Antibody variants against a bacterial GIY-YIG domain-containing protein

A tyrosine on a strand near the N terminus marks this site on the target, a bacterial GIY-YIG domain-containing protein. Around it lie a second strand, the start of a helix and adjoining loops.

Target sequence: MFYIYALSSINRNYIYVGMTENIDNRVARHQSGREKTTRPYRPFKLIFTEVLDVERSEAREREKYWKSGIGKEKLRLIRDKK

Starting antibody Fv: VH: QVQLQESGPGLVKPSETLSLTCTVSGFSVSSYNLHWVRQAPGKGLEWLGVIKPSGSTNYNTPFTSRLTISVDTSKNQFSLKLSSVTAADTAVYYCAREDARAFDHWGQGTLVTVSS VL: EIVLTQSPDFQSVTPKEKVTITCRASQSLNLLLHWYQQKPDQSPKLLIKHIFQPASGIPSRFSGSGSGTDFTLTINSLEAEDAATYYCQQGVEYPWTFGQGTKLEIK

Modelled complex:
């Protein structure tokens, strides 16, 4: 089971997209500052999730989509609820 | 139109075997994880077990010695057998289809009463 | 085995008010927490899957929230037809388990 997630910084214009097999642990790591890439942008709001019952390679393709310009544009709409 | 429908005897004597069939339409029994859930009168929902496309099963702990879930792909059906029943097995029995760990479709349920 | 504890067991509510129902899990569920509605003499109906995602055809007044071990179902302007018993369910590990249910009545 794979999870795609998007974290929106509460205080900055920043969205992080990731993939994990343990979303609760991974989101906690981002919020506590244990993920170097996202540490400067804390705190976060979890704005998007996708549950994938697929092979890792297919889950990676979904992650690539949500990291793309088109994917990020959709995530900004979700964040802004417009 | 995904549909599930339970069928079987509504009355079973103590110590006998409860036997139910779920007939499905709009999907193949060989393509989904399929579950049985029951509800004693006035009580909550209790998960009984699952059968997977592989034929593999998992049963709730109290039922491991008494419960058999099986599939008949030619009839597009799956079934439940619960042996050695008592009054505690009186319940409405539901069949349900799994999608990504949730029950997205349920049968209408059938009441089975265990009584002398 | 994962225990799900709902609160409250029973709630009597005026139409058009906001209703919240909570589900607390004995361990982390990784999004695999779902909500069902069961009206009297009917089978359960999937409302919300994966904490947040409404099932097909579910009115927008229903929403889910939470993470980890604490989850909430919200009805944001109660309708008379929402009188039912609500259950949470975890799909993390066998045996799959349900909360004890929350019965919602209209005043």
């Amino acid at each position: 089971m794979f999870y795609i997630y998007a974290l929106s910084s509460i205080n900055r214009n920043y969205i992080y997209v990731g993939m994990t097999e343990n979303i609760d642990n991974r989101v906690a790591r981002h919020q506590s500052g244990r993920e170097k890439t996202t540490r400067p942008y804390r705190p976060f709001k979890l704005i998007f999730t996708e549950v994938l019952d697929v092979e890792r390679s297919e889950a990676r393709e979904r992650e690539k989509y949500w990291k793309s310009g088109i994917g990020k544009e959709k995530l900004r709409l979700i964040r802004d609820k417009k | 139109q995904v549909q599930l429908q339970e069928s079987g005897p509504g009355l079973v004597k103590p110590s006998e075997t409860l036997s139910l069939t779920c007939t499905v339409s709009g999907f193949s029994v060989s393509s989904y994880n399929l579950h049985w859930v029951r509800q004693a009168p006035g009580k909550g929902l209790e998960w009984l077990g699952v059968i997977k496309p592989s034929g593999s099963t998992n049963y709730n702990t109290p039922f491991t010695s008494r419960l058999t879930i099986s599939v008949d792909t030619s009839k597009n059906q799956f079934s439940l057998k619960l042996s050695s029943v008592t009054a505690a097995d009186t319940a409405v029995y539901y069949c349900a289809r799994e999608d990504a760990r949730a029950f997205d479709h349920w049968g209408q349920g059938t009441l089975v009463t265990v009584s002398s | 085995e994962i225990v799900l504890t709902q609160s409250p067991d029973f709630q009597s509510v005026t139409p058009k008010e906001k209703v919240t129902i909570t589900c607390r899990a004995s361990q982390s569920l990784n999004l695999l927490l779902h909500w069902y509605q069961q009206k009297p003499d009917q089978s359960p109906k999937l409302l919300i899957k994966h904490i947040f995602q409404p099932a097909s055809g579910i009115p927008s007044r229903f929403s889910g929230s939470g993470s980890g071990t604490d989850f909430t179902l919200t009805i944001n302007s109660l309708e008379a037809e929402d009188a039912a018993t609500y259950y949470c369910q975890q799909g993390v590990e066998y045996p799959w388990t349900f909360g004890q249910g929350t019965k919602l009545e209209i005043k």

All structures and outcomes here are computed predictions, untested by experiment. Antibody residues are marked heavy or light and numbered sequentially along each chain; unmarked residues belong to the target. Each variant is made from, and compared with, the best design so far.

What happens to affinity when heavy Ala100 to Gln and light Asn30 to Gln are introduced together?

Result: Predicted affinity rises, and both changes are kept. In CDR-H3, the alanine has no lasting contact, whereas glutamine rests against Glu50 and hydrogen-bonds to the Val51 backbone. In CDR-L1, light Gln30 stays against Ile23 and Asp24 but loses the asparagine's hydrogen bonds to Tyr3, Asn22 and Asp24. Heavy Arg101 also gains a salt bridge with Asp53. This variant alone cannot divide the credit.

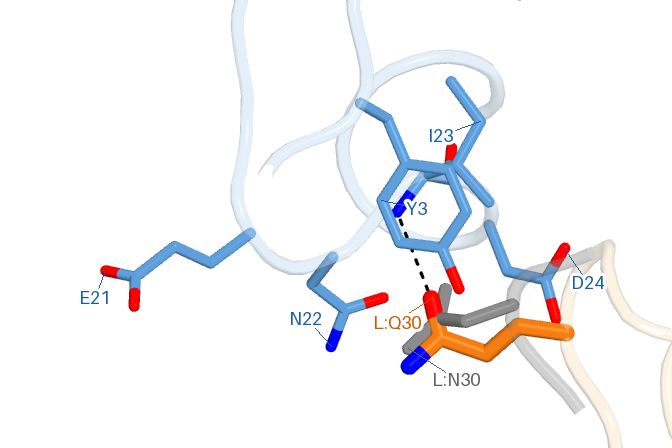
Light Asn30 to Gln beside Tyr3, Asn22, Ile23 and Asp24, with the old side chain gray, the new one orange and target residues blue. Only one of the repeated predictions is pictured each time, with dashes for its possible hydrogen bonds; only those that persist from model to model count as bonds in the text.

Should light Ile51 to Gly be avoided?

Result: No, it greatly boosts predicted binding and is carried forward. Neither residue at this CDR-L2 position holds a target contact. Elsewhere, light Leu32 gains Tyr3 and light Ser67 hydrogen-bonds to Asp24, while light Leu31 leaves Tyr3 and Thr49. Glycine may let the neighboring loops settle differently, but the contacts do not explain so large a gain.

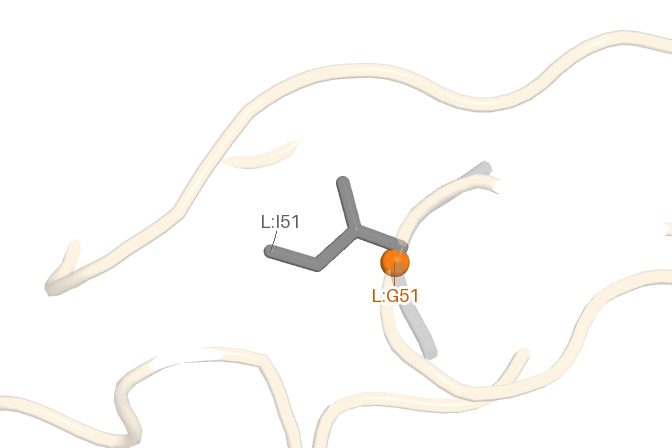
Light Ile51 to Gly, with no target residue near enough to show.

If the binder carried light Val92 to Arg, would its binding get stronger?

Result: Yes, it is predicted to strengthen, and the change stays. This CDR-L3 position has no stable target contact before or after. Light Gln30 gains hydrogen bonds with Tyr3, Asn22 and the Asp24 backbone, while light Ser67 loses its bond to Asp24. The benefit is probably indirect.

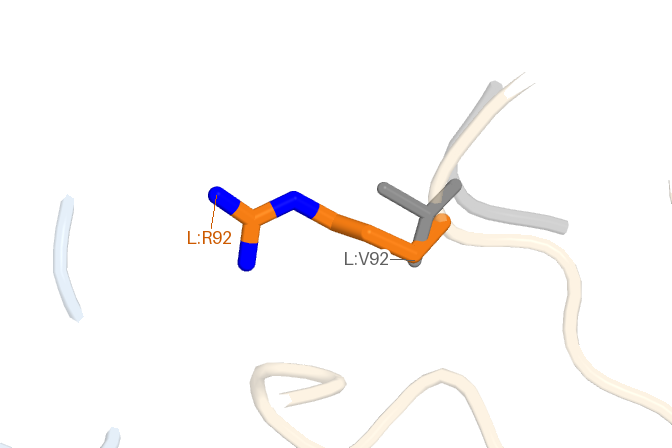
Light Val92 to Arg, with no target residue in range.

What happens to affinity with light Phe52 to Leu?

Result: Computed affinity falls sharply, so phenylalanine stays. Its ring in CDR-L2 lies along the target strand, covering Leu46, Ile47, Phe48 and Thr49. Leucine reaches only Leu46 and Thr49. Both are hydrophobic, so the broad, flat shape of the ring seems to matter.

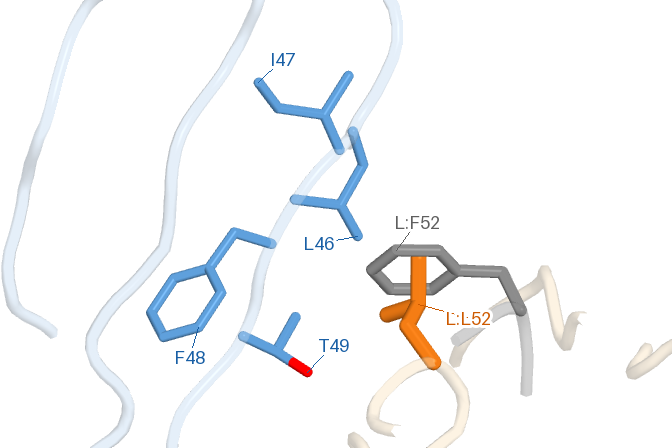
Light Phe52 to Leu beside Leu46, Ile47, Phe48 and Thr49.

Should heavy Arg101 to Tyr be avoided?

Result: Yes, predicted binding drops, and arginine is retained. Tyrosine lies against Met1 and Val51 but gives up the salt bridge from CDR-H3 to Asp53. The added nonpolar contact apparently cannot repay the lost charge pairing.

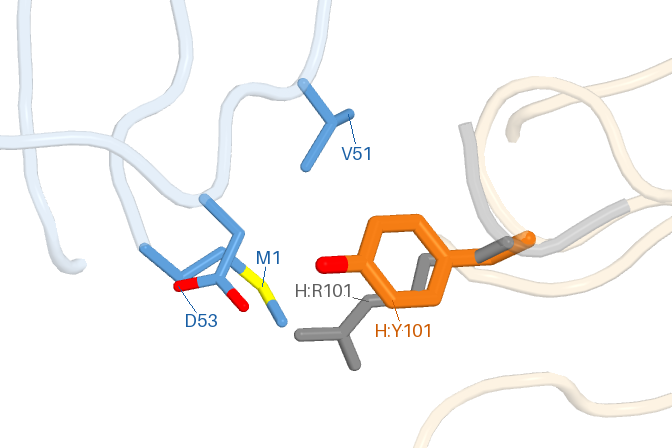
Heavy Arg101 to Tyr with Met1, Val51 and Asp53.

If the binder carried light Leu31 to Tyr and light Gln53 to Phe, would it bind more tightly?

Result: No, modelled binding weakens greatly, and neither change is kept. The tyrosine in CDR-L1 preserves leucine's contact with Ile23 and adds Asp24 and Leu46. In CDR-L2, phenylalanine loses glutamine's hydrogen bond to the Thr49 backbone and only grazes Ile47 and Ile78. That lost bond is a plausible cost, though either change could be responsible.

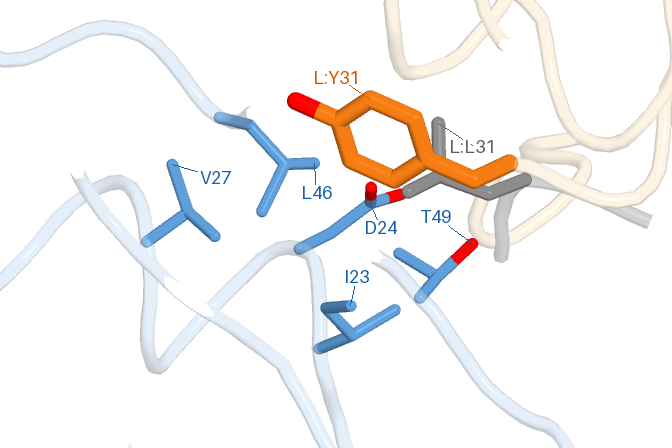
Light Leu31 to Tyr among Ile23, Asp24, Val27, Leu46 and Thr49.

What happens to affinity when light Gln30 to Asn is introduced?

Result: Predicted affinity holds about steady, and the best design so far keeps glutamine. Both amides hydrogen-bond to the backbone of Ile23 and Asp24 at the start of the helix. Asparagine trades a bond to Asn22 for an extra one to Tyr3. Their similarity suggests that heavy Gln100 supplies the first variant's gain, although the surrounding design now differs.

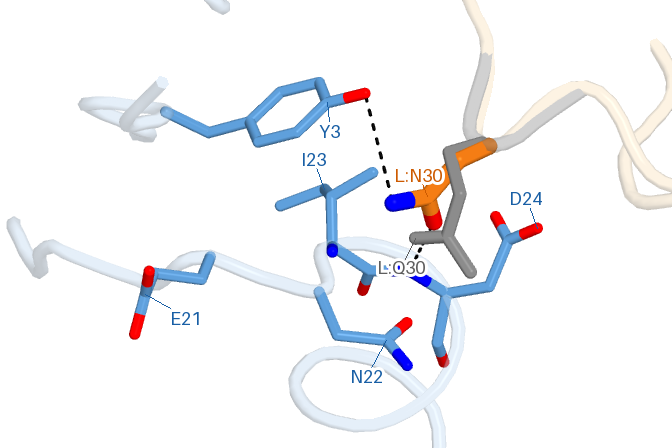
Light Gln30 to Asn beside Tyr3, Asn22, Ile23 and Asp24.

Should the pairing of light Leu29 to Ile with light Gln30 to Arg be avoided?

Result: Yes, computed binding drops steeply, and the pair is set aside. Leucine only brushes Tyr3, and isoleucine has no lasting contact. Arginine touches Asp24 and bonds to the Glu21 backbone, but glutamine's hydrogen bonds with Tyr3, Asn22, Ile23 and Asp24 disappear. Losing that network is the likelier cause, though the changes are not separated.

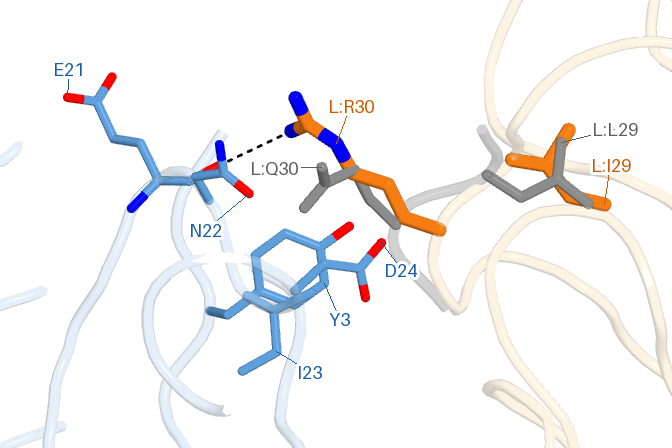
Light Gln30 to Arg and light Leu29 to Ile near Tyr3 and Glu21 through Asp24.

If the binder carried light Phe52 to Tyr, would its binding get stronger?

Result: No, it is expected to become much weaker, so phenylalanine remains. Tyrosine hydrogen-bonds to the side chain and backbone of Thr49 but no longer covers Leu46, Ile47 or Phe48. Heavy Gln100 also loses its hold on Glu50 and Val51. Satisfying the hydroxyl may pull the ring off its nonpolar seat.

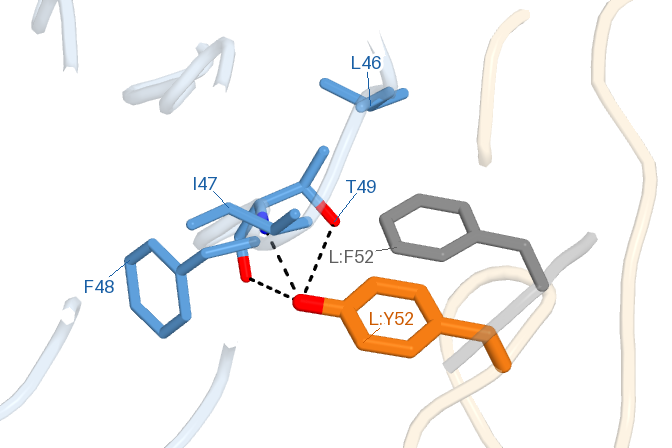
Light Phe52 to Tyr alongside Leu46 through Thr49.

What happens to affinity when light Leu32 to Phe is introduced?

Result: Predicted affinity falls a long way, and leucine is kept. From CDR-L1, leucine nestles among Met1, Tyr3 and Val51. A rigid ring may be too large for that space, but the variant has no reliable modelled complex in which to check.

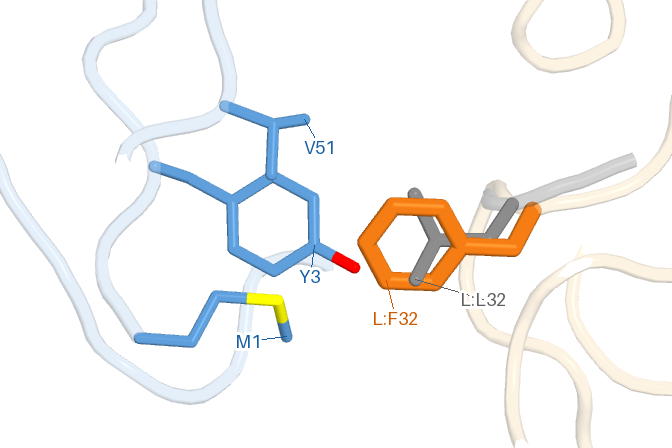
Light Leu32 to Phe with Met1, Tyr3 and Val51.

Should heavy Arg101 to Gly be avoided?

Result: Yes, modelled binding drops sharply, and arginine stays. Glycine offers no contact in place of the Asp53 salt bridge, and light Gln30 loses its bonds to Tyr3 and Asn22. Glycine may also loosen CDR-H3, which would explain why it fares worse than tyrosine.

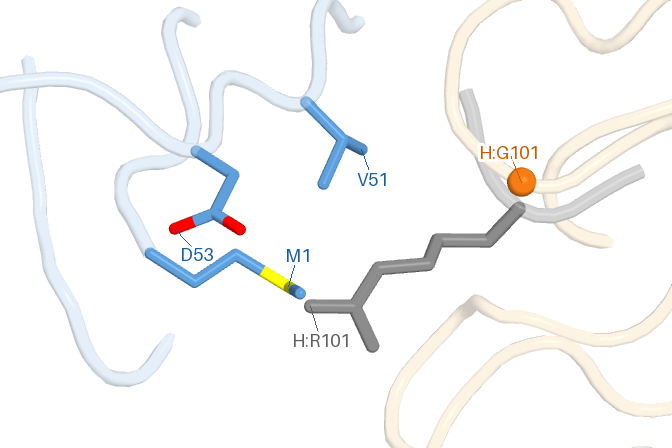
Heavy Arg101 to Gly near Met1, Val51 and Asp53.

If the binder carried light Leu32 to Tyr and light His50 to Trp, would binding strengthen?

Result: No, it is predicted to weaken greatly, and both changes are dropped. The original residues both touch Val51, and the histidine in CDR-L2 also hydrogen-bonds to Thr49. Larger side chains could crowd this shared patch, but the variant's placement is too uncertain to reveal its contacts or assign blame.

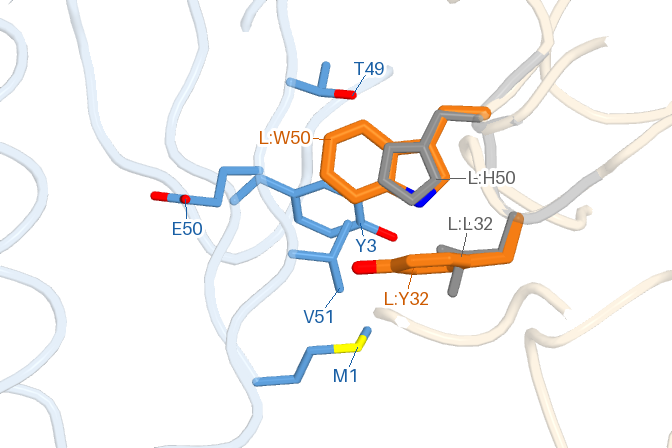
Light Leu32 to Tyr and light His50 to Trp, overlaid on the earlier design's pose, near Met1, Tyr3, Thr49 and Val51.

What happens to affinity with light Leu32 to Arg?

Result: Computed affinity falls steeply, so leucine remains. Arginine only skims Met1 and Tyr3 and loses Val51, while light His50 loses its bond to Thr49. A long, charged side chain appears poorly suited to this largely nonpolar patch.

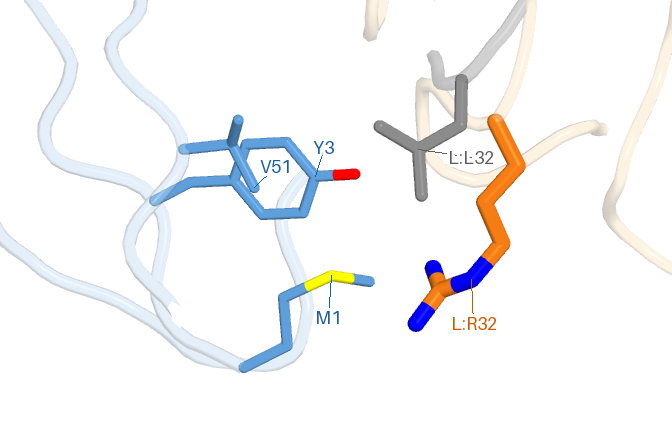
Light Leu32 to Arg beside Met1, Tyr3 and Val51.

Should heavy Gln100 to Lys be avoided?

Result: Yes, predicted binding drops greatly, and glutamine is retained. Lysine still lies against Glu50 and even forms a salt bridge with it, but the hydrogen bond to the Val51 backbone is gone. That bond may be worth more than a charge pair whose partners must shed water to meet.

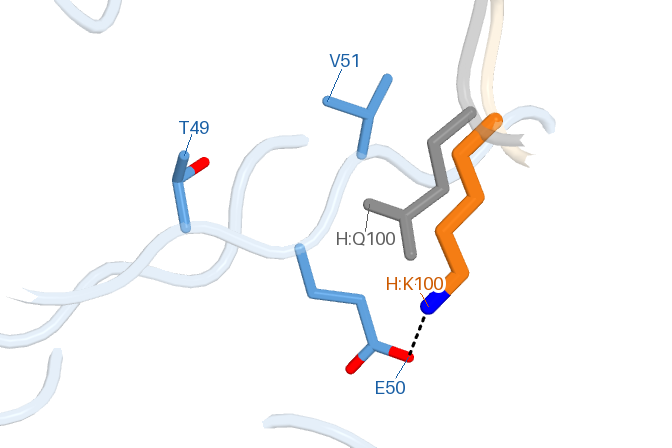
Heavy Gln100 to Lys with Thr49, Glu50 and Val51.

If the binder carried heavy Gln100 to Tyr and light Phe52 to Val, would it bind more strongly?

Result: No, modelled binding is far weaker, and neither change is adopted. The pair removes both the amide that bonds to Val51 and the ring that covers Leu46 through Thr49. Either loss could matter, and no dependable structure shows what replaces them.

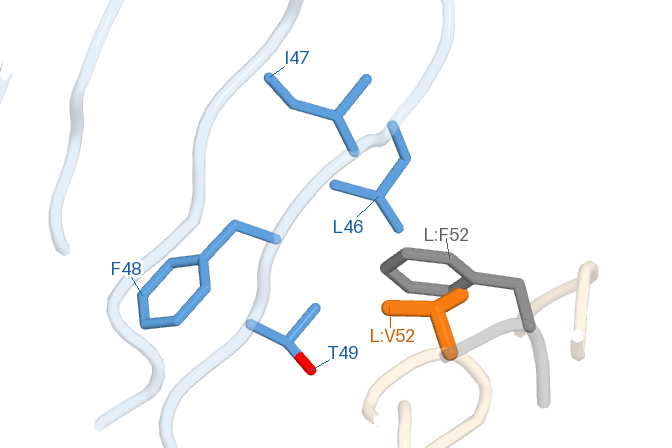
Light Phe52 to Val beside Leu46 through Thr49.

What happens to affinity when heavy Arg101 to Ala and light Leu32 to Ile are introduced together?

Result: Predicted affinity falls, leaving the best design so far unchanged. Alanine cannot form the Asp53 salt bridge, and isoleucine keeps Met1 and Tyr3 but misses Val51. Both losses may contribute, in unknown proportions.

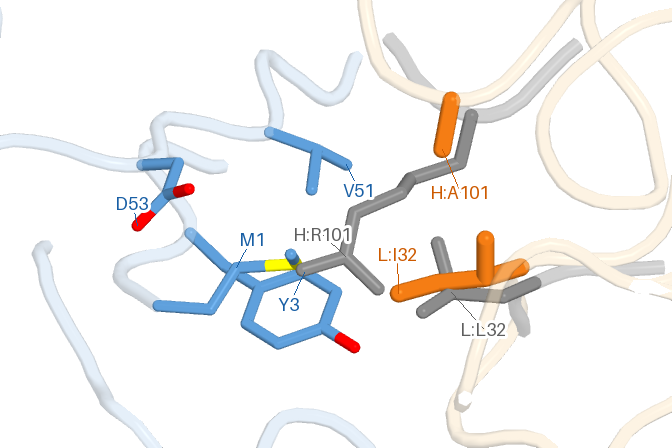
Light Leu32 to Ile and heavy Arg101 to Ala with Met1, Tyr3, Val51 and Asp53.

The best design overall carries heavy Ala100 to Gln, light Asn30 to Gln, light Ile51 to Gly and light Val92 to Arg. It is predicted to bind far better than the start, and its interface is modelled with confidence.

Final sequence: VH: QVQLQESGPGLVKPSETLSLTCTVSGFSVSSYNLHWVRQAPGKGLEWLGVIKPSGSTNYNTPFTSRLTISVDTSKNQFSLKLSSVTAADTAVYYCAREDQRAFDHWGQGTLVTVSS VL: EIVLTQSPDFQSVTPKEKVTITCRASQSLQLLLHWYQQKPDQSPKLLIKHGFQPASGIPSRFSGSGSGTDFTLTINSLEAEDAATYYCQQGREYPWTFGQGTKLEIK

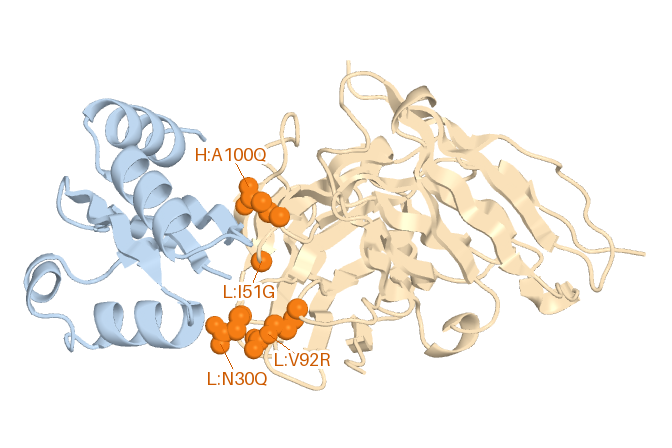
The whole final complex, with the target pale blue, the binder pale orange and side chains that differ from the start as orange spheres.

Along the target strand from Leu46 to Val51, the predictions favor phenylalanine at light 52 for broad nonpolar cover, and glutamines at heavy 100 and light 53 for hydrogen bonds to the backbone. Light His50 adds a bond to Thr49, though it and light Gln53 are only changed in pairs. Around that strand, they favor arginine at heavy 101 opposite Asp53, leucine at light 32 among Met1, Tyr3 and Val51, and either amide at light 30 against the start of the helix. Glycine at light 51 and arginine at light 92 appear to help indirectly.

The predictions argue against rings or arginine at light 32, a smaller or hydroxyl-bearing side chain at light 52, and removing the charge at heavy 101. They also caution against accepting a new salt bridge or hydrogen bond at the cost of an existing backbone bond or a well-seated ring.